The target is a bacterial protein of the glyoxalase/bleomycin resistance protein/dioxygenase superfamily. Its binding site spans one face of a helix, the loop that follows it and neighbouring strands.

Target sequence: MITSSLQSIMIYAKDMQKTALFYTKHFNFQSNKEITDGLIELNSESGNIQILIHQAAKSLKTGQANIKLVFSVVDLNAFKQQAFENGLVFGVTHQANGYQFSNTKDPDGNSISISSRRYR

Starting design, a 94-residue minibinder: GKTLLAELTSKKFKVEEKPDGSLEITSNVSGKVEKDPAKRSLDLKINGYTLQMFYLPDFDPKKPKSKAITQIYDDDFEDKEQKEAFIAALKALN

The two are predicted to dock like this:
């Protein structure tokens, strides 16, 4: 059987450096922020998933993907407070079965969430 | 030592729609002596949602015009009807 794995997610950004800073600042990704082969690479110390940032075409309409990045957090309210102090505002807290989540937007209008589901 | 926690002083919410369709919500708050000095926000339960109002950095518990702010995004709601119902529920507190 031939198998595959999900290793990378591509984000098309209007400003590659601004989007790279957003994810490194708020979600603990690591990057040298250099463009290599047309991409900025963001790596997570604790995760297996890489973010690749590509320059968006000028005509690209943002925020149209029906896919959302979800970041795991243990203490949702504490994370939201820290994010607010660093300039990122999360929306309402949603209560699910045994966990909570909250939504925000990245600089390119992509919806993202934080969630405690992993720790329920 | 005394601990500060803000409460809404007037329940008059200012709602501004941003160009990206998100809503910015502002309200007046005042401080109260409480046990949790690290808490820099208020939680409100409105229409099944928990709205977290963050104190602005210049918060002064003795000022009648100290403010808290939050935002709500389009994907916090299932549809336009639910968004409008939430806004109506929020304004009914005014």
């Amino acid at each position: 059987m031939i198998t595959s794995s999900l290793q990378s997610i591509m984000i098309y950004a209007k400003d590659m450096q601004k989007t790279a800073l957003f994810y490194t600042k708020h979600f603990n990704f690591q990057s040298n922020k250099e463009i290599t082969d047309g991409l900025i690479e963001l790596n997570s110390e604790s995760g297996n998933i890489q973010i690749l940032i590509h320059q968006a075409a000028k005509s690209l309409k943002t925020g149209q993907a029906n896919i959302k990045l979800v970041f795991s957090v243990v203490d949702l309210n504490a994370f939201k407070q820290q994010a607010f102090e660093n300039g990122l505002v999360f929306g309402v807290t949603h209560q699910a079965n045994g966990y909570q989540f909250s939504n925000t937007k990245d600089p390119d209008g992509n919806s993202i969430s934080i969630s405690s589901r992993r720790y329920r | 030592g005394k601990t500060l926690l803000a409460e809404l002083t007037s329940k008059k919410f200012k709602v501004e729609e941003k160009p990206d369709g998100s809503l910015e919500i502002t309200s007046n708050v005042s401080g109260k002596v409480e046990k949790d000095p690290a808490k820099r926000s208020l939680d409100l339960k409105i229409n099944g949602y928990t709205l977290q109002m963050f104190y602005l950095p210049d918060f002064d518990p003795k000022k009648p015009k100290s403010k808290a702010i939050t935002q709500i995004y389009d994907d916090d709601f299932e549809d336009k009807e639910q968004k409008e119902a939430f806004i109506a529920a929020l304004k009914a507190l005014n």

On the target, the helix presents K80, Q81 and F84, the loop runs through V89 to V92, and the strands supply T93, H94 and N103 to K105, with K68 nearby. All structures and changes in binding described here come from computation, not experiment. Substitutions are always in the binder, and each mutant is compared with the incumbent, the best design so far.

## Mutant 1

Problem: What does the loop substitution D75->S do?

Solution: Predicted binding is weaker. Binder D75 forms a salt bridge with target K68 and hydrogen bonds with target N103 and S111. The mutant cannot be placed reliably, so its contacts are unknown, but losing the charge that pairs with lysine is a plausible cause.

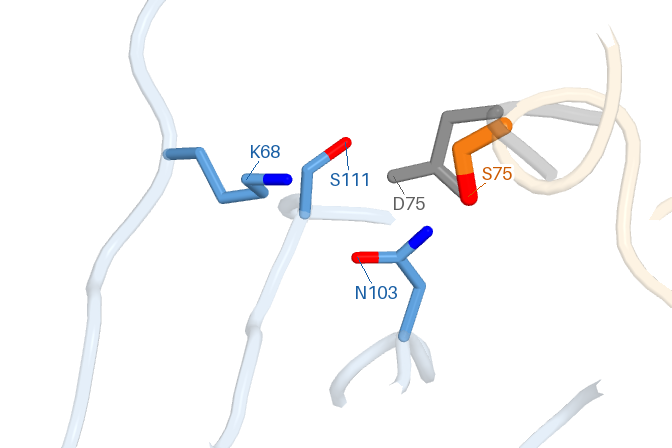
D75->S near target K68, N103 and S111, with the old side chain gray, the new one orange and target residues blue. Throughout, dashed lines are the polar contacts of just the one model drawn; the text follows the consensus of the predictions, so the two can differ.

## Mutant 2

Problem: How does Y55->F, in strand 5, affect binding?

Solution: It strengthens predicted binding, and this mutant becomes the incumbent. The substitution removes a hydroxyl, but either ring only grazes target F84, so the contacts do not explain the gain.

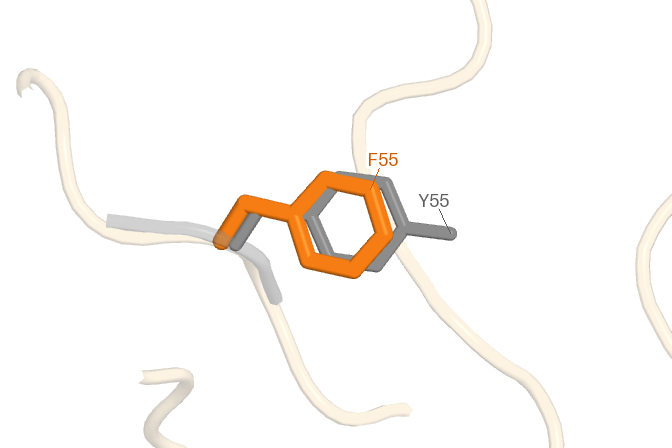
Y55->F, with no target residue close enough to be drawn.

## Mutant 3

Problem: What follows from Y49->F in strand 5 with D76->N in a loop?

Solution: Predicted binding is much weaker. In the incumbent, Y49 rests against target V92 and H94, while D76 touches target V92 and hydrogen bonds to target H94 and N103. No dependable arrangement emerges for the mutant. Both substitutions roughly preserve shape, suggesting that the hydroxyl, the negative charge or both matter.

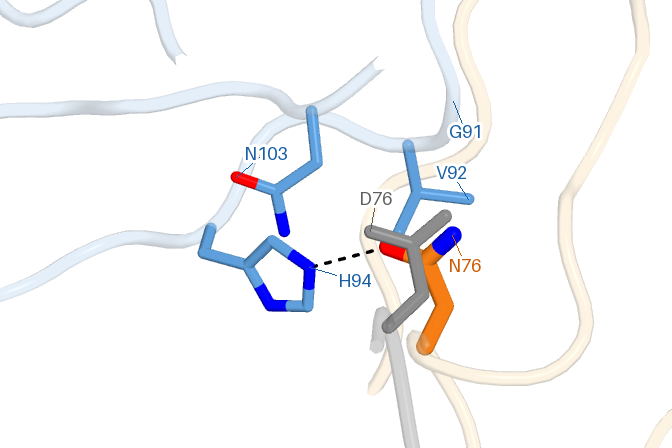
D76->N beside target G91, V92, H94 and N103.

## Mutant 4

Problem: T70->S and Q71->N trim adjacent side chains in strand 6. What is the effect?

Solution: The pair gives much stronger predicted binding and is carried forward. Locally, little changes: position 70 still skims target V89 and F90, and 71 still lies against target V89. Elsewhere, binder L51 and F86 replace binder I72 against target V92, and binder D76 gains a backbone hydrogen bond to target H94. Smaller side chains may let the binder settle differently, though neither substitution can be credited alone.

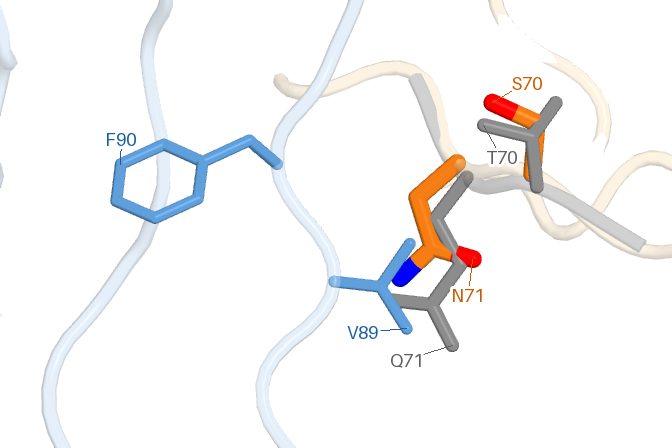
Q71->N and T70->S with target V89 and F90.

## Mutant 5

Problem: How does S10->L in strand 1 fare alongside N71->A in strand 6?

Solution: Predicted binding is stronger, making this the incumbent. Position 10 has no lasting contact with the target in either form. Binder A71 keeps the contact with target V89, although the backbone hydrogen bond from binder D76 to target H94 disappears. A methyl group may suit the nonpolar valine better than an amide does, but binder L10 could also contribute through the fold.

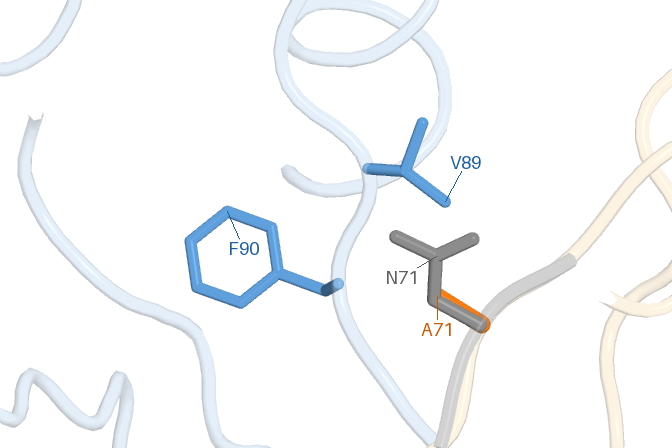
N71->A next to target V89 and F90.

## Mutant 6

Problem: What happens with F13->L in a loop and S41->P in strand 4?

Solution: Binding is predicted to be far weaker. Neither residue at 13 engages the target steadily. Binder S41 hydrogen bonds to target Q81, which proline hardly reaches, and new hydrogen bonds from binder Q52 to target K80 and T93 do not compensate. Proline lacks both the hydroxyl and a backbone NH, so it may also disturb the strand, though an effect from position 13 cannot be excluded.

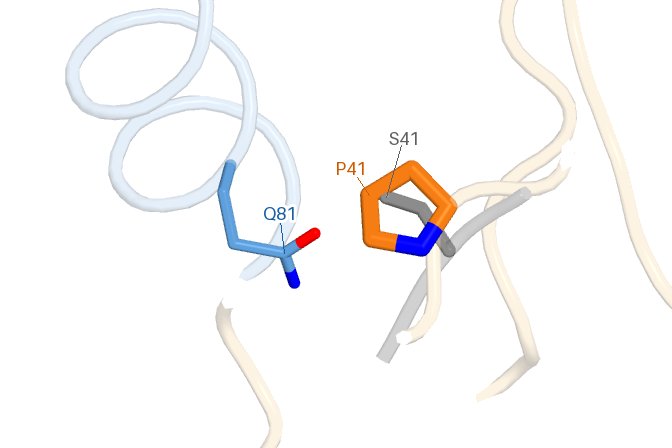
S41->P beside target Q81.

## Mutant 7

Problem: What comes of combining A71->I in strand 6 with the loop substitution Y73->R?

Solution: Predicted binding weakens sharply. Position 71 still meets target V89. Binder Y73 nestles among target V89 to G91 and N103 to K105, hydrogen bonding to the target's V89 backbone and T104. Arginine keeps only part of that packing, loses those bonds and brings a positive charge near target K105. The salt bridges from binder D74 to target K105 and binder D75 to target K68 also vanish. Poorer fit and repulsion are likely causes, with isoleucine's share unknown.

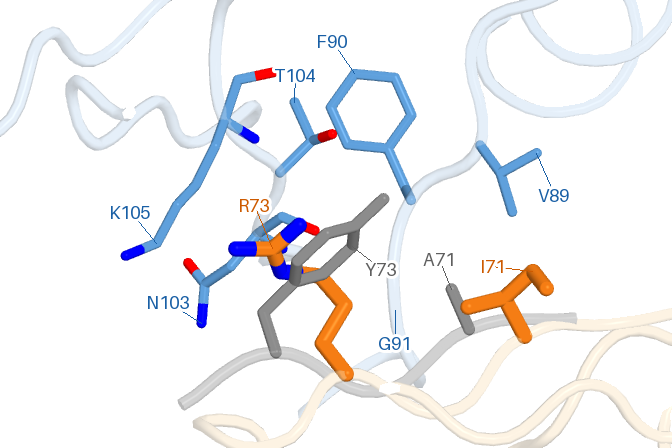
Y73->R and A71->I among target V89 to G91 and N103 to K105.

## Mutant 8

Problem: How does binding respond to Y49->M in strand 5 plus A71->S in strand 6?

Solution: It is much weaker in the prediction. Methionine retains tyrosine's contact with target V92 but not with target H94. Serine still sits against target V89, and binder S41 loses its hydrogen bond to target Q81. Either the missing ring or a hydroxyl beside a nonpolar side chain could be responsible.

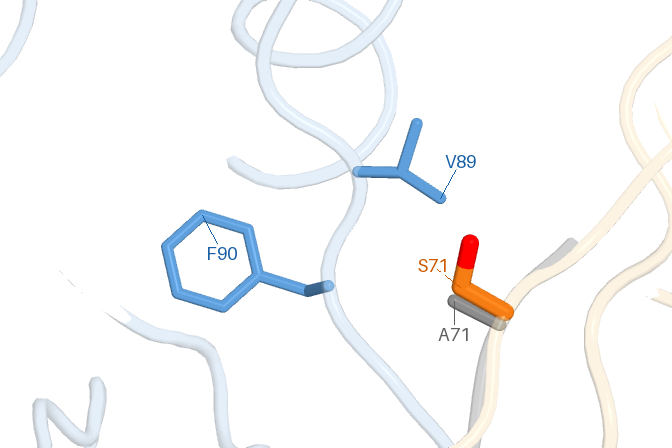
A71->S with target V89 and F90.

## Mutant 9

Problem: What does F54->L, in strand 5, do on its own?

Solution: It makes predicted binding far weaker. Binder F54 lies across K80, Q81 and F84 of the target helix. Leucine no longer reaches target K80, and the hydrogen bond from binder S41 to target Q81 goes too. Hydrophobicity alone appears insufficient here without the ring's breadth.

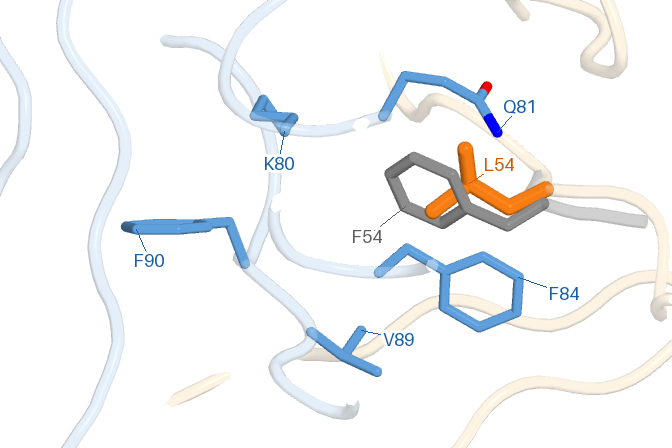
F54->L near target K80, Q81, F84, V89 and F90.

## Mutant 10

Problem: What if S41->P in strand 4 is paired with A71->V in strand 6?

Solution: Much weaker predicted binding results. Proline again gives up the hydrogen bond to target Q81, while binder Q52 gains bonds to target K80 and T93. Valine maintains contact with target V89, but binder F86 leaves target V92. The repeated pattern casts suspicion on proline without isolating it.

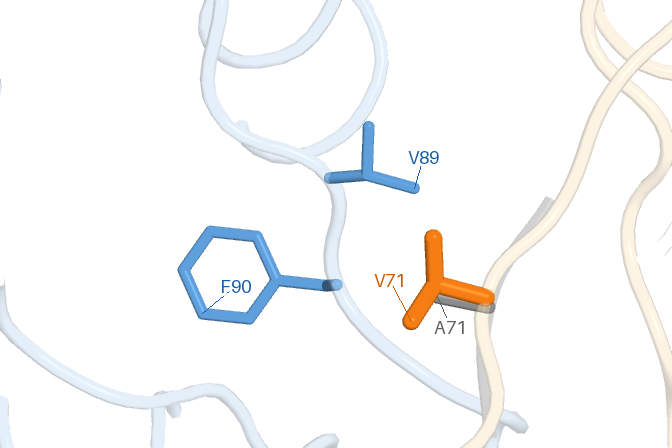
A71->V beside target V89 and F90.

## Mutant 11

Problem: How do the loop substitutions R40->E and D76->L fare?

Solution: Predicted binding is far weaker, and the modelled complex is too uncertain to interpret. In the incumbent, R40 only brushes target Q81 and E85, whereas D76 hydrogen bonds to target H94 and N103. A leucine side chain cannot make those bonds, and glutamate might repel target E85.

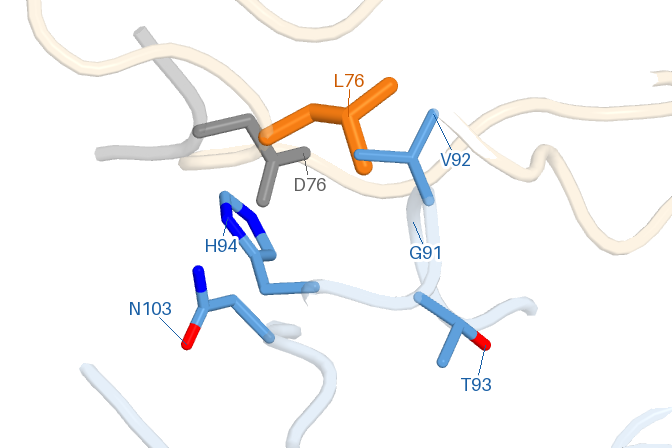
D76->L, laid onto the incumbent's pose, with target G91 to H94 and N103.

## Mutant 12

Problem: I69->K in strand 6 and D75->K in a loop both introduce lysine. What follows?

Solution: The mutant has weaker predicted binding. Position 69 still touches target F84, now with a charged residue. Binder K75 keeps the backbone hydrogen bond to target N103 and leans on target S111, but the salt bridge to target K68 is gone, as is the bond from binder S41 to target Q81. Taken with D75->S, this suggests a preference for negative charge at 75.

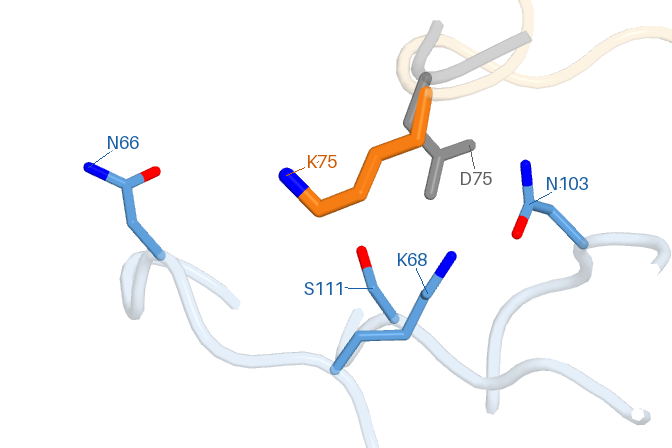
D75->K near target N66, K68, N103 and S111.

## Mutant 13

Problem: What is the effect of L51->V in strand 5?

Solution: Predicted binding becomes much weaker. Leucine presses against target V92, which the shorter valine scarcely reaches. Binder F86 also loses that contact, and hydrogen bonds from binder S41 to target Q81 and binder D75 to target N103 disappear. Leucine's reach seems to help seat the wider interface.

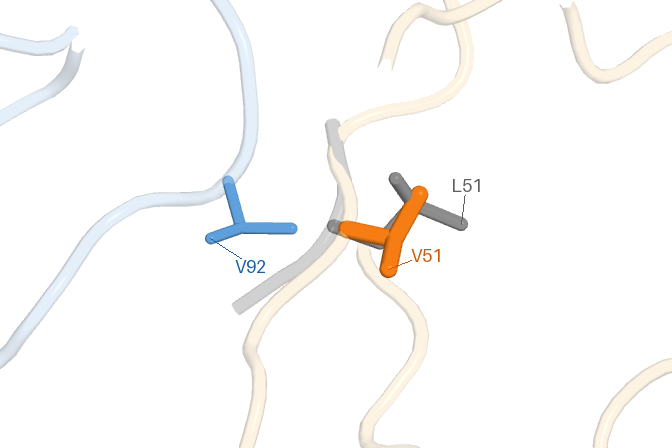
L51->V next to target V92.

## Mutant 14

Problem: What results from R40->H in a loop with S70->V in strand 6?

Solution: The prediction is for far weaker binding. Before and after, position 40 has only glancing contact with target Q81 and E85, as does 70 with target V89 and F90. Binder F86 comes away from target V92, but the contacts otherwise offer little explanation for so large a loss.

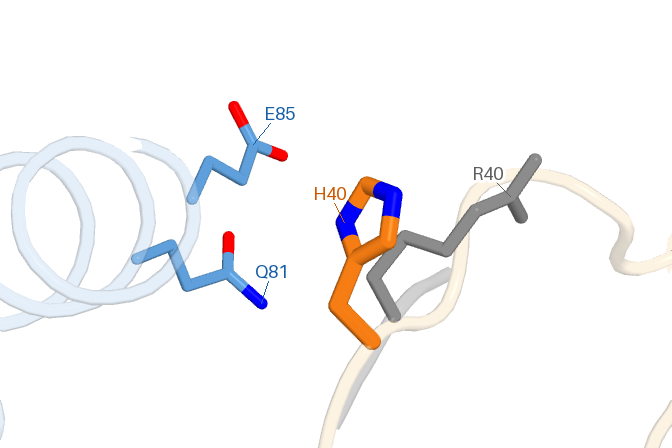
R40->H with target Q81 and E85.

## Mutant 15

Problem: How does F54->D, in strand 5, change binding?

Solution: It greatly weakens predicted binding. Aspartate retains contact with target F84 but loses target K80 and Q81, and no salt bridge to the lysine appears. As with leucine, the smaller side chain probably covers too little of the helix, and partly burying a charge may add a penalty.

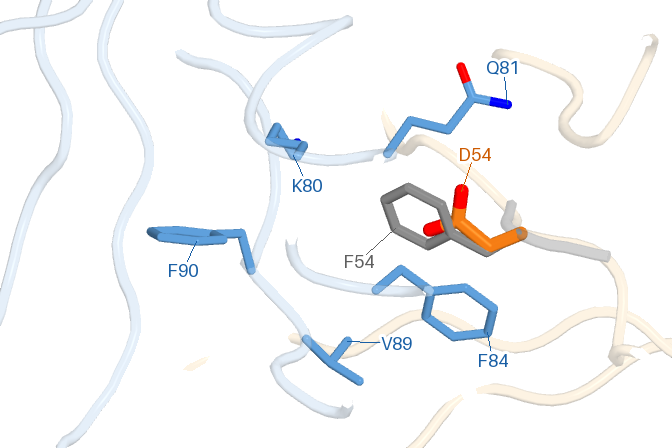
F54->D near target K80, Q81, F84, V89 and F90.

## Mutant 16

Problem: What happens when R40->S in a loop accompanies Y49->T in strand 5?

Solution: Predicted binding is weaker. Binder S40 hydrogen bonds to target Q81, which arginine only grazes, but binder S41 loses its own bond to that residue. Threonine, like methionine, keeps target V92 and loses target H94. With one hydrogen bond traded for another, the missing tyrosine is a plausible, though unproven, cause.

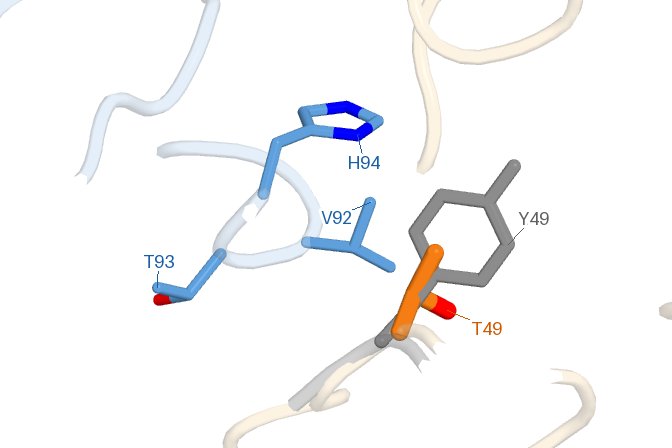
Y49->T beside target V92, T93 and H94.

## Mutant 17

Problem: How does F54->L in strand 5 fare with the loop substitution Y73->W?

Solution: Much weaker binding is predicted. Leucine again loses target K80. Tryptophan contacts target T104 and K105 and bonds to the target's N103 backbone, but gives up tyrosine's hydrogen bonds and its packing along target V89 to G91. Binder D75 also loses its backbone bond to target N103. Since F54->L alone is very costly, tryptophan's own effect is uncertain.

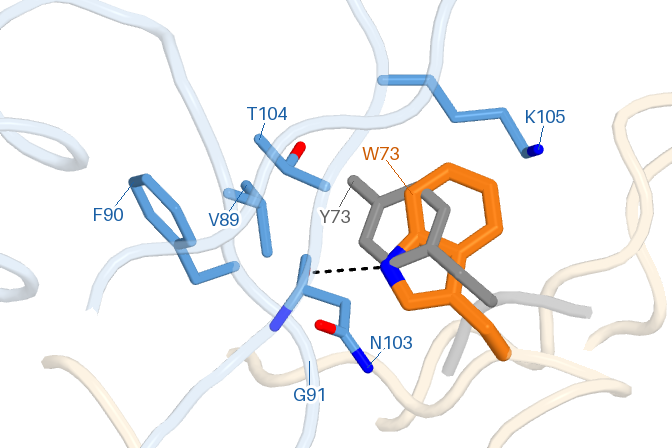
Y73->W among target V89 to G91 and N103 to K105.

## What the target favors

The best design is mutant 5, which carries S10->L, Y55->F, T70->S and Q71->A relative to the start. Its predicted binding is much stronger than the starting design's, and its interface is modelled with confidence.

Final sequence: GKTLLAELTLKKFKVEEKPDGSLEITSNVSGKVEKDPAKRSLDLKINGYTLQMFFLPDFDPKKPKSKAISAIYDDDFEDKEQKEAFIAALKALN

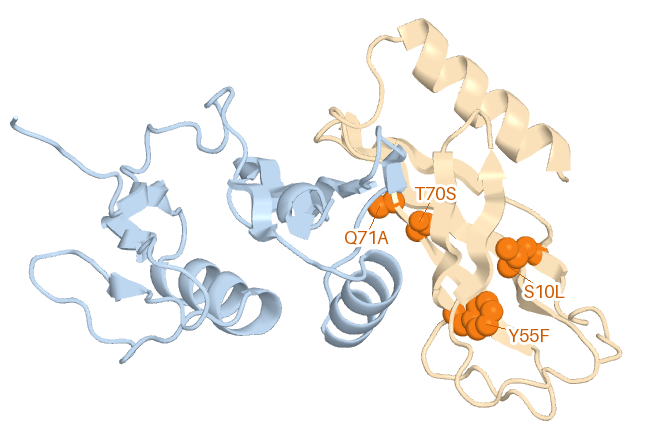
The final complex, with the target pale blue, the binder pale orange and side chains that differ from the start as orange spheres.

The predictions favor a binder whose strand 5 pairs backbone to backbone with target T93 through binder T50, flanked by substantial side chains. The clearest preferences are phenylalanine at 54 to cover the target helix and leucine at 51 to reach target V92. Paired substitutions also point to tyrosine at 49, against target V92 and H94.

In the binder's loop, the predictions favor aspartate at 75 facing target K68, next to the salt bridge from binder D74 to target K105. Less directly, they support tyrosine at 73, between the target's loop and strand, and aspartate at 76 for target H94 and N103. Small residues appear to suit binder positions 70 and 71, where serine and alanine are the best combination tried.

The changes to avoid, by these predictions, are shrinking binder positions 51 or 54 and removing the negative charge at 75. Proline at 41, positive charge at 73 and an uncharged residue at 76 also look unfavorable, although each appears only alongside another substitution.